Interviewer: Which surface of the target does the binder cover?

Designer: A helix, a strand and nearby loops of a putative AsnC family transcriptional regulator from Microlunatus. Every structure and binding effect here comes from a computational prediction, not a measurement.

Interviewer: The target sequence is: MEALDRRILSLLARDGRMSYTDIGKETGLSTSAAQQRVRRLEQRGVIKGYRAVLDSARLGHFVTAFVAIKPFDPSQADDAPERLAGIEEIISCYSVAGEPSYLLKVQVETMAHLEALLARIRAEAKCSTHTTTVLSTAYENRPEIS

The starting design, a 78-residue minibinder, is: GRVRLTEAEEEVLRALARARSASDMDRVMDAHAEAWQSLLEKNAENPRKGYMNLQLSFSDDPGGNFRPSVRVRLRPVR

Predicted starting complex, target first:
Amino acid sequence: MEALDRRILSLLARDGRMSYTDIGKETGLSTSAAQQRVRRLEQRGVIKGYRAVLDSARLGHFVTAFVAIKPFDPSQADDAPERLAGIEEIISCYSVAGEPSYLLKVQVETMAHLEALLARIRAEAKCSTHTTTVLSTAYENRPEIS
Amino acid sequence: GRVRLTEAEEEVLRALARARSASDMDRVMDAHAEAWQSLLEKNAENPRKGYMNLQLSFSDDPGGNFRPSVRVRLRPVR
Repeated sequence: MEALDRRILSLLARDGRMSYTDIGKETGLSTSAAQQRVRRLEQRGVIKGYRAVLDSARLGHFVTAFVAIKPFDPSQADDAPERLAGIEEIISCYSVAGEPSYLLKVQVETMAHLEALLARIRAEAKCSTHTTTVLSTAYENRPEIS
Repeated sequence: GRVRLTEAEEEVLRALARARSASDMDRVMDAHAEAWQSLLEKNAENPRKGYMNLQLSFSDDPGGNFRPSVRVRLRPVR
């Protein structure tokens, strides 16, 4: 990866709305050269997209939890991610080391909603659950590149 | 620094410990919203977590029963 492309990625990872003119100022490129490089990084899939980072509490998502799941029958096909993919409250699903198991990050409005979600997860993925609620977030979604 | 809880903060913890359902927990948190928020802020400001360790957890059994629990661990002043 070229040094200029790495620099551009670093700038955009911290400010996805940075203008091509300002990127050019930071990299020594013209506005049009900065735009061409950013467009190429997008076309190549190095930049997968842009998203707003939202405040969950202002959206009414006051309960965040991590749910560890373990299938009841390890001899069955390991398809929990596919079974759970349609549940919007599950914002992340990770396959974790050890026995076949997953760690889910969920966001819901209330403890009653969490309880209902856990019951749905158990039924749809035929698994046990162990849940740890998040009390506060010190940081997350920090830029991957500096 | 040591964390000390107000009487209101202690009451919300006792009420959560007595909660028999997720709906009961929601009612307690709503009824004691300021004290609950104050507990969350105190927990977040504890830089070592060993000074205050507020835990809100659930346990499942194979039957899928919901079993809420609340635990606060404060380190004593020495």

Do the binder mutations D26E, Y51R and D60V together give better affinity than the start?

Designer: No, poorer predicted affinity. They lengthen an acid in helix 2, and add a positive charge and remove a negative one in strand 1. Neither design has a reliable placement on the target, so contacts cannot explain it.

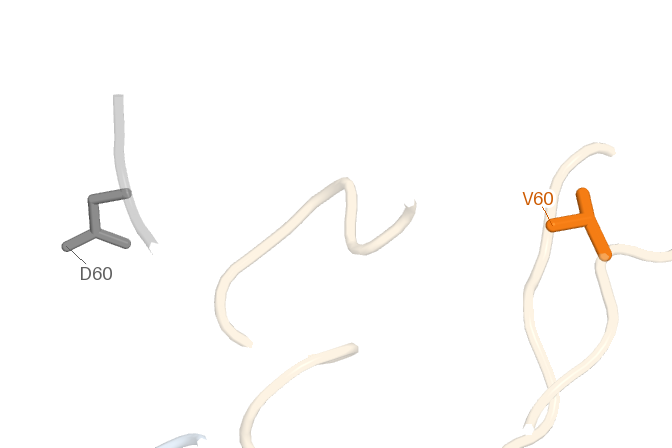
D60V, with the old binder laid onto the new pose, the old side chain gray and the new orange; target residues, otherwise blue, are too distant to appear. Throughout, dashed lines are the polar contacts of just the one model drawn; the description keeps to bonds found in a majority of the models.

Interviewer: Is binding worse or better with L56M?

Designer: Worse, as modelled. Methionine is a more flexible hydrophobic residue for strand 1, but the binder's position stays uncertain.

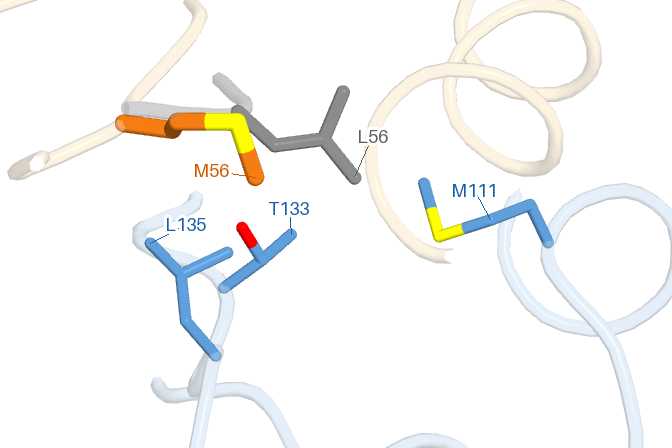
L56M with target M111, T133 and L135.

Interviewer: How does L56S stack up against the working design?

Designer: Roughly level in predicted binding. Small, polar serine leaves the docking unresolved too, so leucine stays.

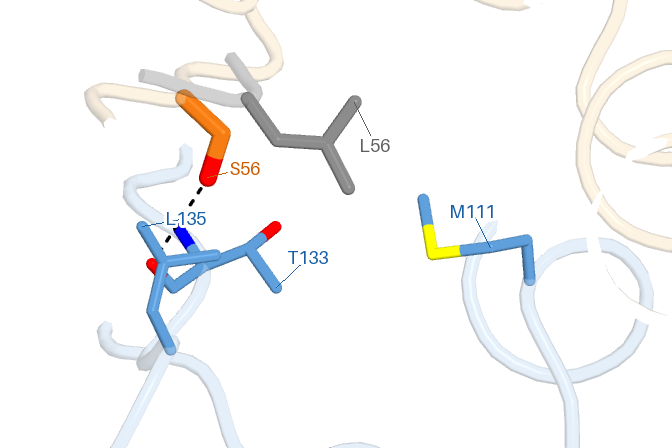
L56S with target M111, T133 and L135.

Interviewer: True or false: M29Q strengthens binding.

Designer: False; computed binding gets weaker. A hydrophobic side chain in helix 2 becomes polar, with no dependable contacts to interpret.

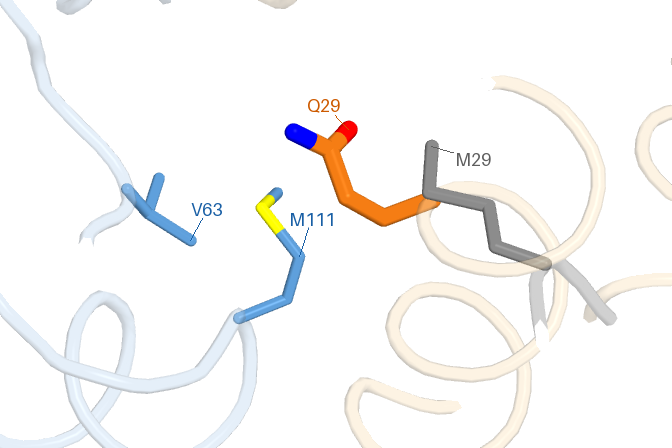
M29Q with target V63 and M111, the old binder laid onto the new pose.

Interviewer: F58Y: good idea or bad idea?

Designer: Bad idea; predicted binding drops. This strand 1 ring gains a hydroxyl, but without a trustworthy pose the cause is unclear.

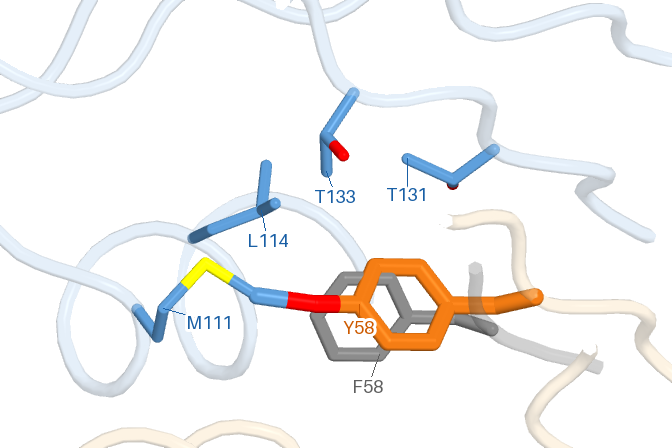
F58Y with target M111, L114, T131 and T133.

Interviewer: What's A44P likely to do to binding?

Designer: It is expected to diminish it. Proline may disturb helix 3, though no contacts support that guess. The start remains the working design.

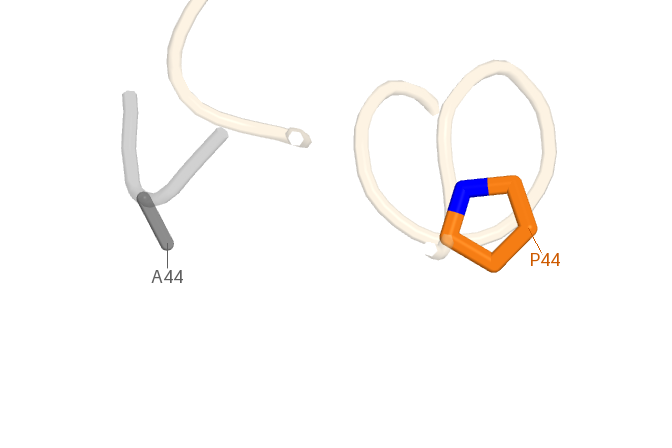
A44P, the old binder laid onto the new pose, with no target residue near enough to draw.

Interviewer: Does A22V give better affinity?

Designer: Yes, far better predicted affinity. The binder now has a well-defined pose, with V22 in helix 2 resting against target M111 and E115. Valine's extra methyl groups plausibly provide a hydrophobic anchor that alanine is too small to supply. This candidate becomes the working design.

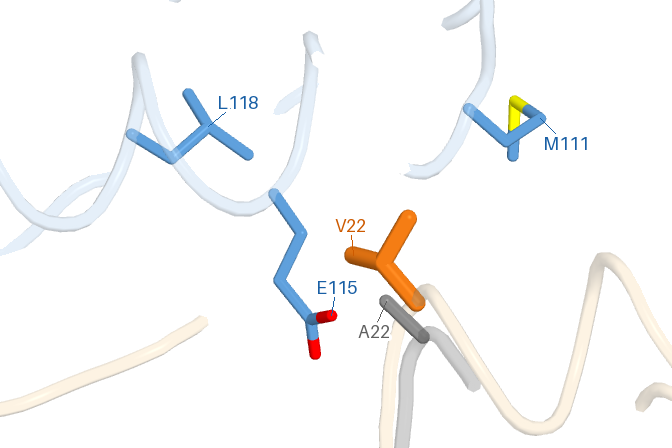
A22V with target M111, E115 and L118, the old binder laid onto the new pose.

Interviewer: Is binding worse or better with L40W?

Designer: Far worse, by prediction. L40 in helix 3 lies against target L135, and with tryptophan the binder no longer docks convincingly. The double ring is probably too bulky there.

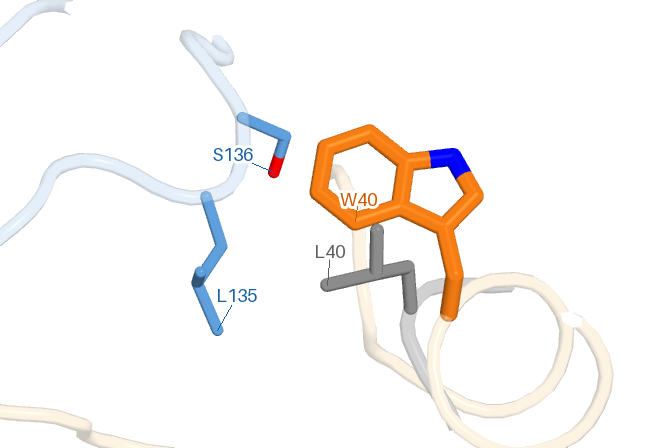
L40W with target L135 and S136.

Interviewer: How does S59D compare with the working design?

Designer: Roughly level in modelled binding. Serine in strand 1 hydrogen-bonds to target H130. Aspartate does too and adds packing against it, to no evident benefit, so this candidate is set aside.

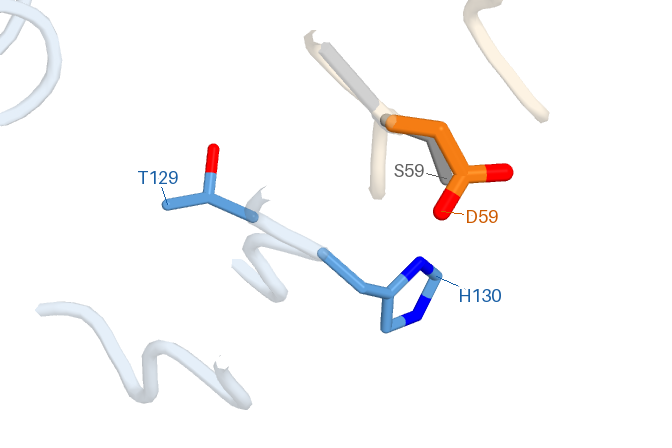
S59D with target T129 and H130.

Interviewer: True or false: D60Q strengthens binding.

Designer: True, predicted binding improves. D60 packs against target R122 and forms a salt bridge with it. Glutamine keeps the packing and the backbone pairing with target T129, but trades the salt bridge for a hydrogen bond. Its longer reach may suit the arginine, so an opposite charge is not automatically the best partner. Q60 is carried forward.

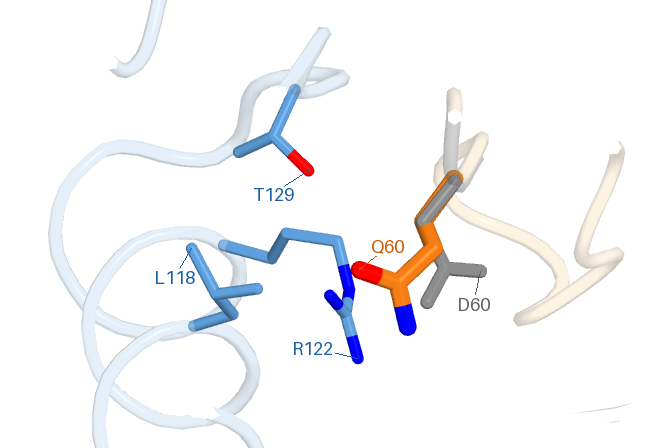
D60Q with target L118, R122 and T129.

Interviewer: D26G, S59D and V72L together: good idea or bad?

Designer: Good idea; computed affinity rises, and all three join the working design. D26 leans on target M111, whereas glycine only grazes it. Meanwhile binder M25 gains contact with M111, and V22 gains packing against target L114 and a backbone hydrogen bond to E115. D59 again adds packing on target H130, while position 72 in strand 2 has no consistent target contact either way. Removing a side chain may let helix 2 settle closer, but no single mutation can take the credit.

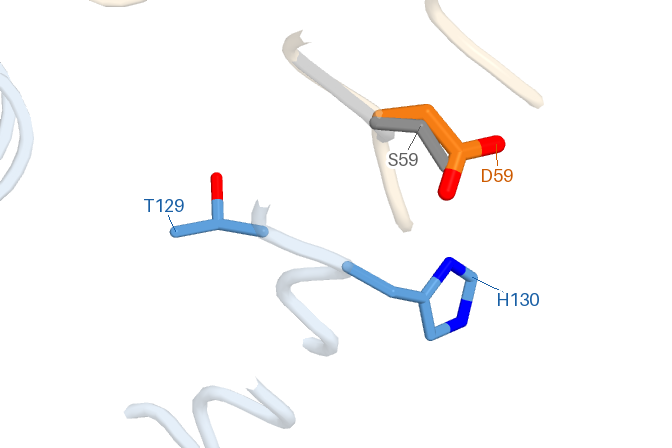
S59D with target T129 and H130.

Interviewer: What's G26Y likely to do?

Designer: Greatly diminish binding, the prediction says. Tyrosine makes fuller contact with target M111 than glycine does, but the contacts just gained by binder V22 and M25 disappear. The ring seems to prop the helix away from the target.

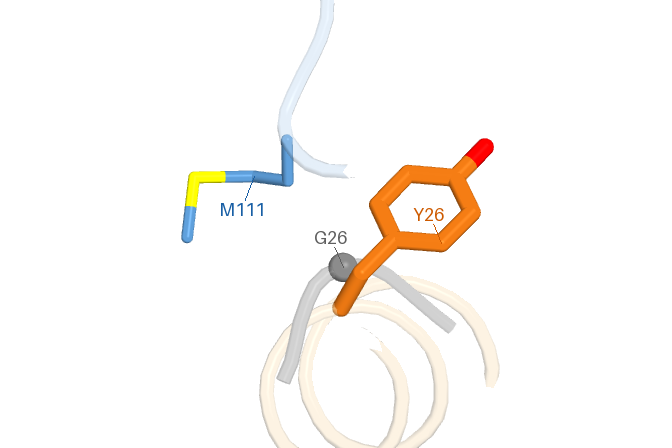
G26Y with target M111.

Interviewer: Does L40V improve affinity over the working design?

Designer: No, predicted affinity is about equal. Valine only brushes target L135, where leucine packs against it. This position apparently tolerates shrinking much better than added bulk. Leucine stays.

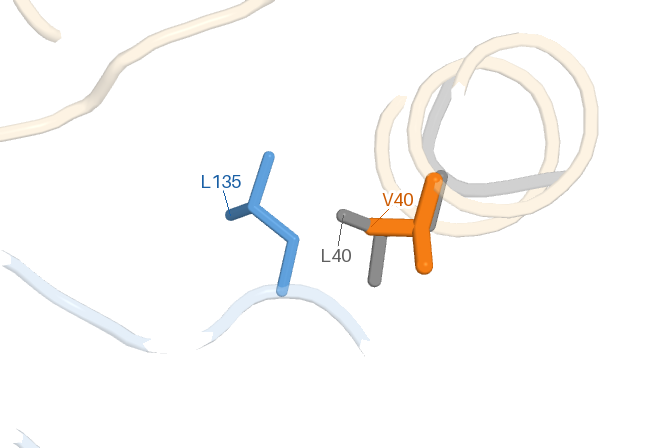
L40V with target L135.

Interviewer: Worse or better with V22F?

Designer: Far worse in computed binding. Like valine, phenylalanine touches target M111, L114 and E115, and it also reaches L118 and T131. However, the backbone hydrogen bond to E115 goes, binder F58 loses its packing on target L118, and binder L56 loses its packing on target T133. The ring probably crowds the binder's own strand out of place.

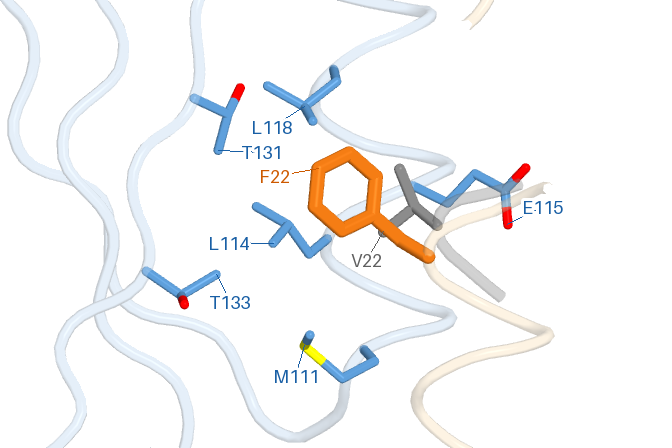
V22F with target M111, L114, E115, L118, T131 and T133.

Interviewer: How does the M29F candidate stack up?

Designer: Roughly level in predicted binding. Both side chains sit against target M111, suggesting that either supplies enough hydrophobic surface. Methionine is retained.

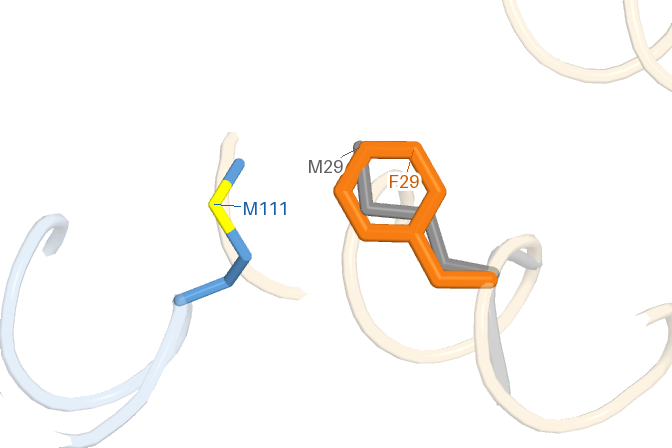
M29F with target M111.

Interviewer: True or false: S23L strengthens binding.

Designer: False; modelled binding is essentially unchanged. S23 in helix 2 hydrogen-bonds to target E115 through backbone and side chain. Leucine gives up those bonds, along with binder V22's backbone bond, and settles against target A112. The new packing may offset the polar losses. Serine stays.

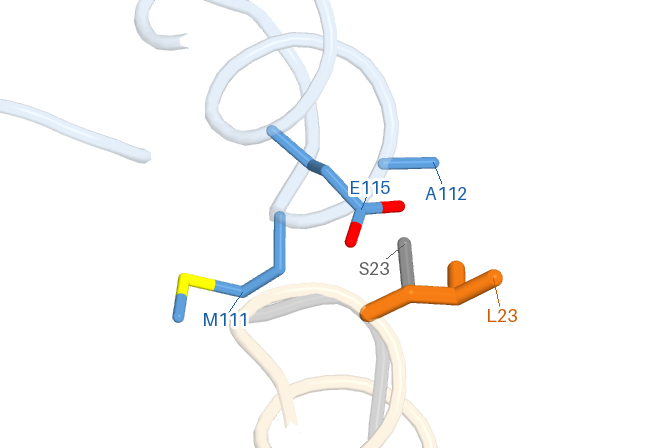
S23L with target M111, A112 and E115.

Interviewer: Is S57A a good idea or a bad one?

Designer: Neither, really. Predicted binding holds steady. Serine in strand 1 rests on target T132, while alanine only skims H130, T131 and T132. The hydroxyl seems to matter little, and the working design is unchanged.

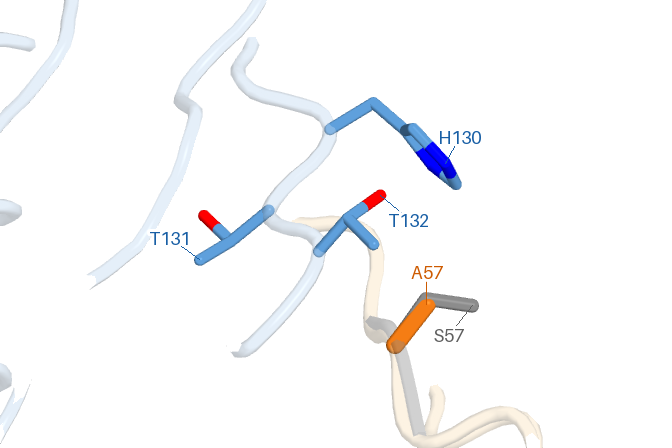
S57A with target H130, T131 and T132.

Interviewer: What are M29W, L56E and S57A likely to do together?

Designer: They are expected to diminish binding sharply. In the working design, M29, L56 and S57 contact target M111, T133 and T132 respectively; this candidate has no reliable pose. Burying a charge at 56 or crowding position 29 could be responsible, but neither mutation appears alone, and S57A by itself changes little.

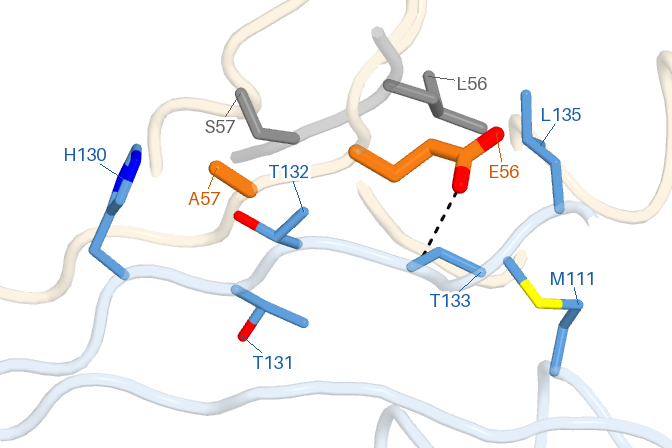
L56E and S57A with target M111, H130, T131, T132, T133 and L135.

Interviewer: Does L56Y give better affinity than the working design has?

Designer: No, poorer predicted affinity. The backbone hydrogen bonds with target T133 survive, but leucine's packing against it is lost. A flat ring may fit there less well than a branched side chain, so leucine is kept.

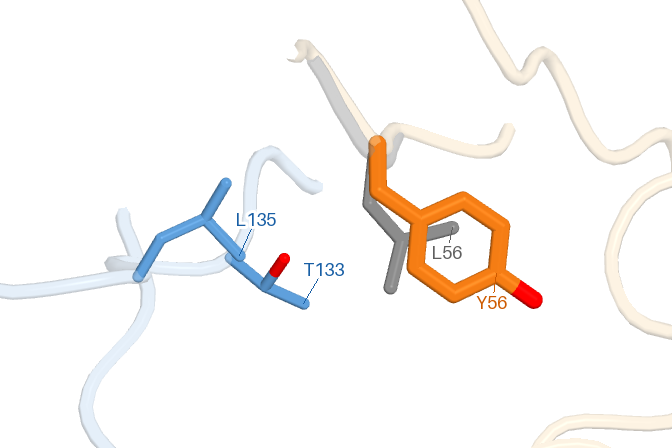
L56Y with target T133 and L135.

Interviewer: Which design is best overall?

Designer: The one carrying A22V, D26G, S59D, D60Q and V72L. It is predicted to bind far better than the start, with a confidently modelled interface. Its sequence is: GRVRLTEAEEEVLRALARARSVSDMGRVMDAHAEAWQSLLEKNAENPRKGYMNLQLSFDQDPGGNFRPSVRLRLRPVR

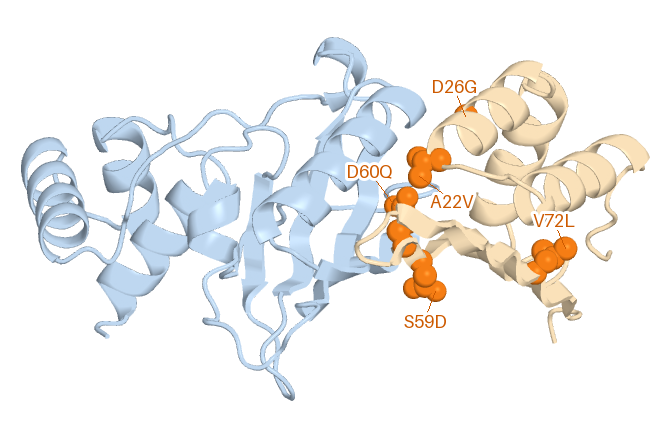
The whole final complex, with the target pale blue, the binder pale orange and side chains that differ from the start as orange spheres.

Interviewer: What does this target want from a binder?

Designer: The predictions favor a helix seated closely against target M111, L114 and E115. Compact, hydrophobic valine at binder position 22 is the clearest preference, with alanine apparently too small and phenylalanine too large. Binder M25 and M29 cover M111, and phenylalanine also serves at 29. Position 23 can offer either hydrogen bonds or packing, and glycine at 26 does much better than tyrosine.

They also favor a strand whose backbone at 56, 58 and 60 pairs with target T133, T131 and T129. Leucine suits 56, phenylalanine at 58 reaches target L118, and glutamine at 60 is preferred over aspartate beside target R122. Positions 57 and 59 tolerate the small swaps seen here. At the edges, binder W36, L40 and L54 gather around target L135, and binder P62 meets target F72, C127 and S128.

Above all, the predictions argue against larger aromatic side chains at 22, 26, 40 and 56. Even where a ring gains contacts of its own, it can cost its neighbours theirs.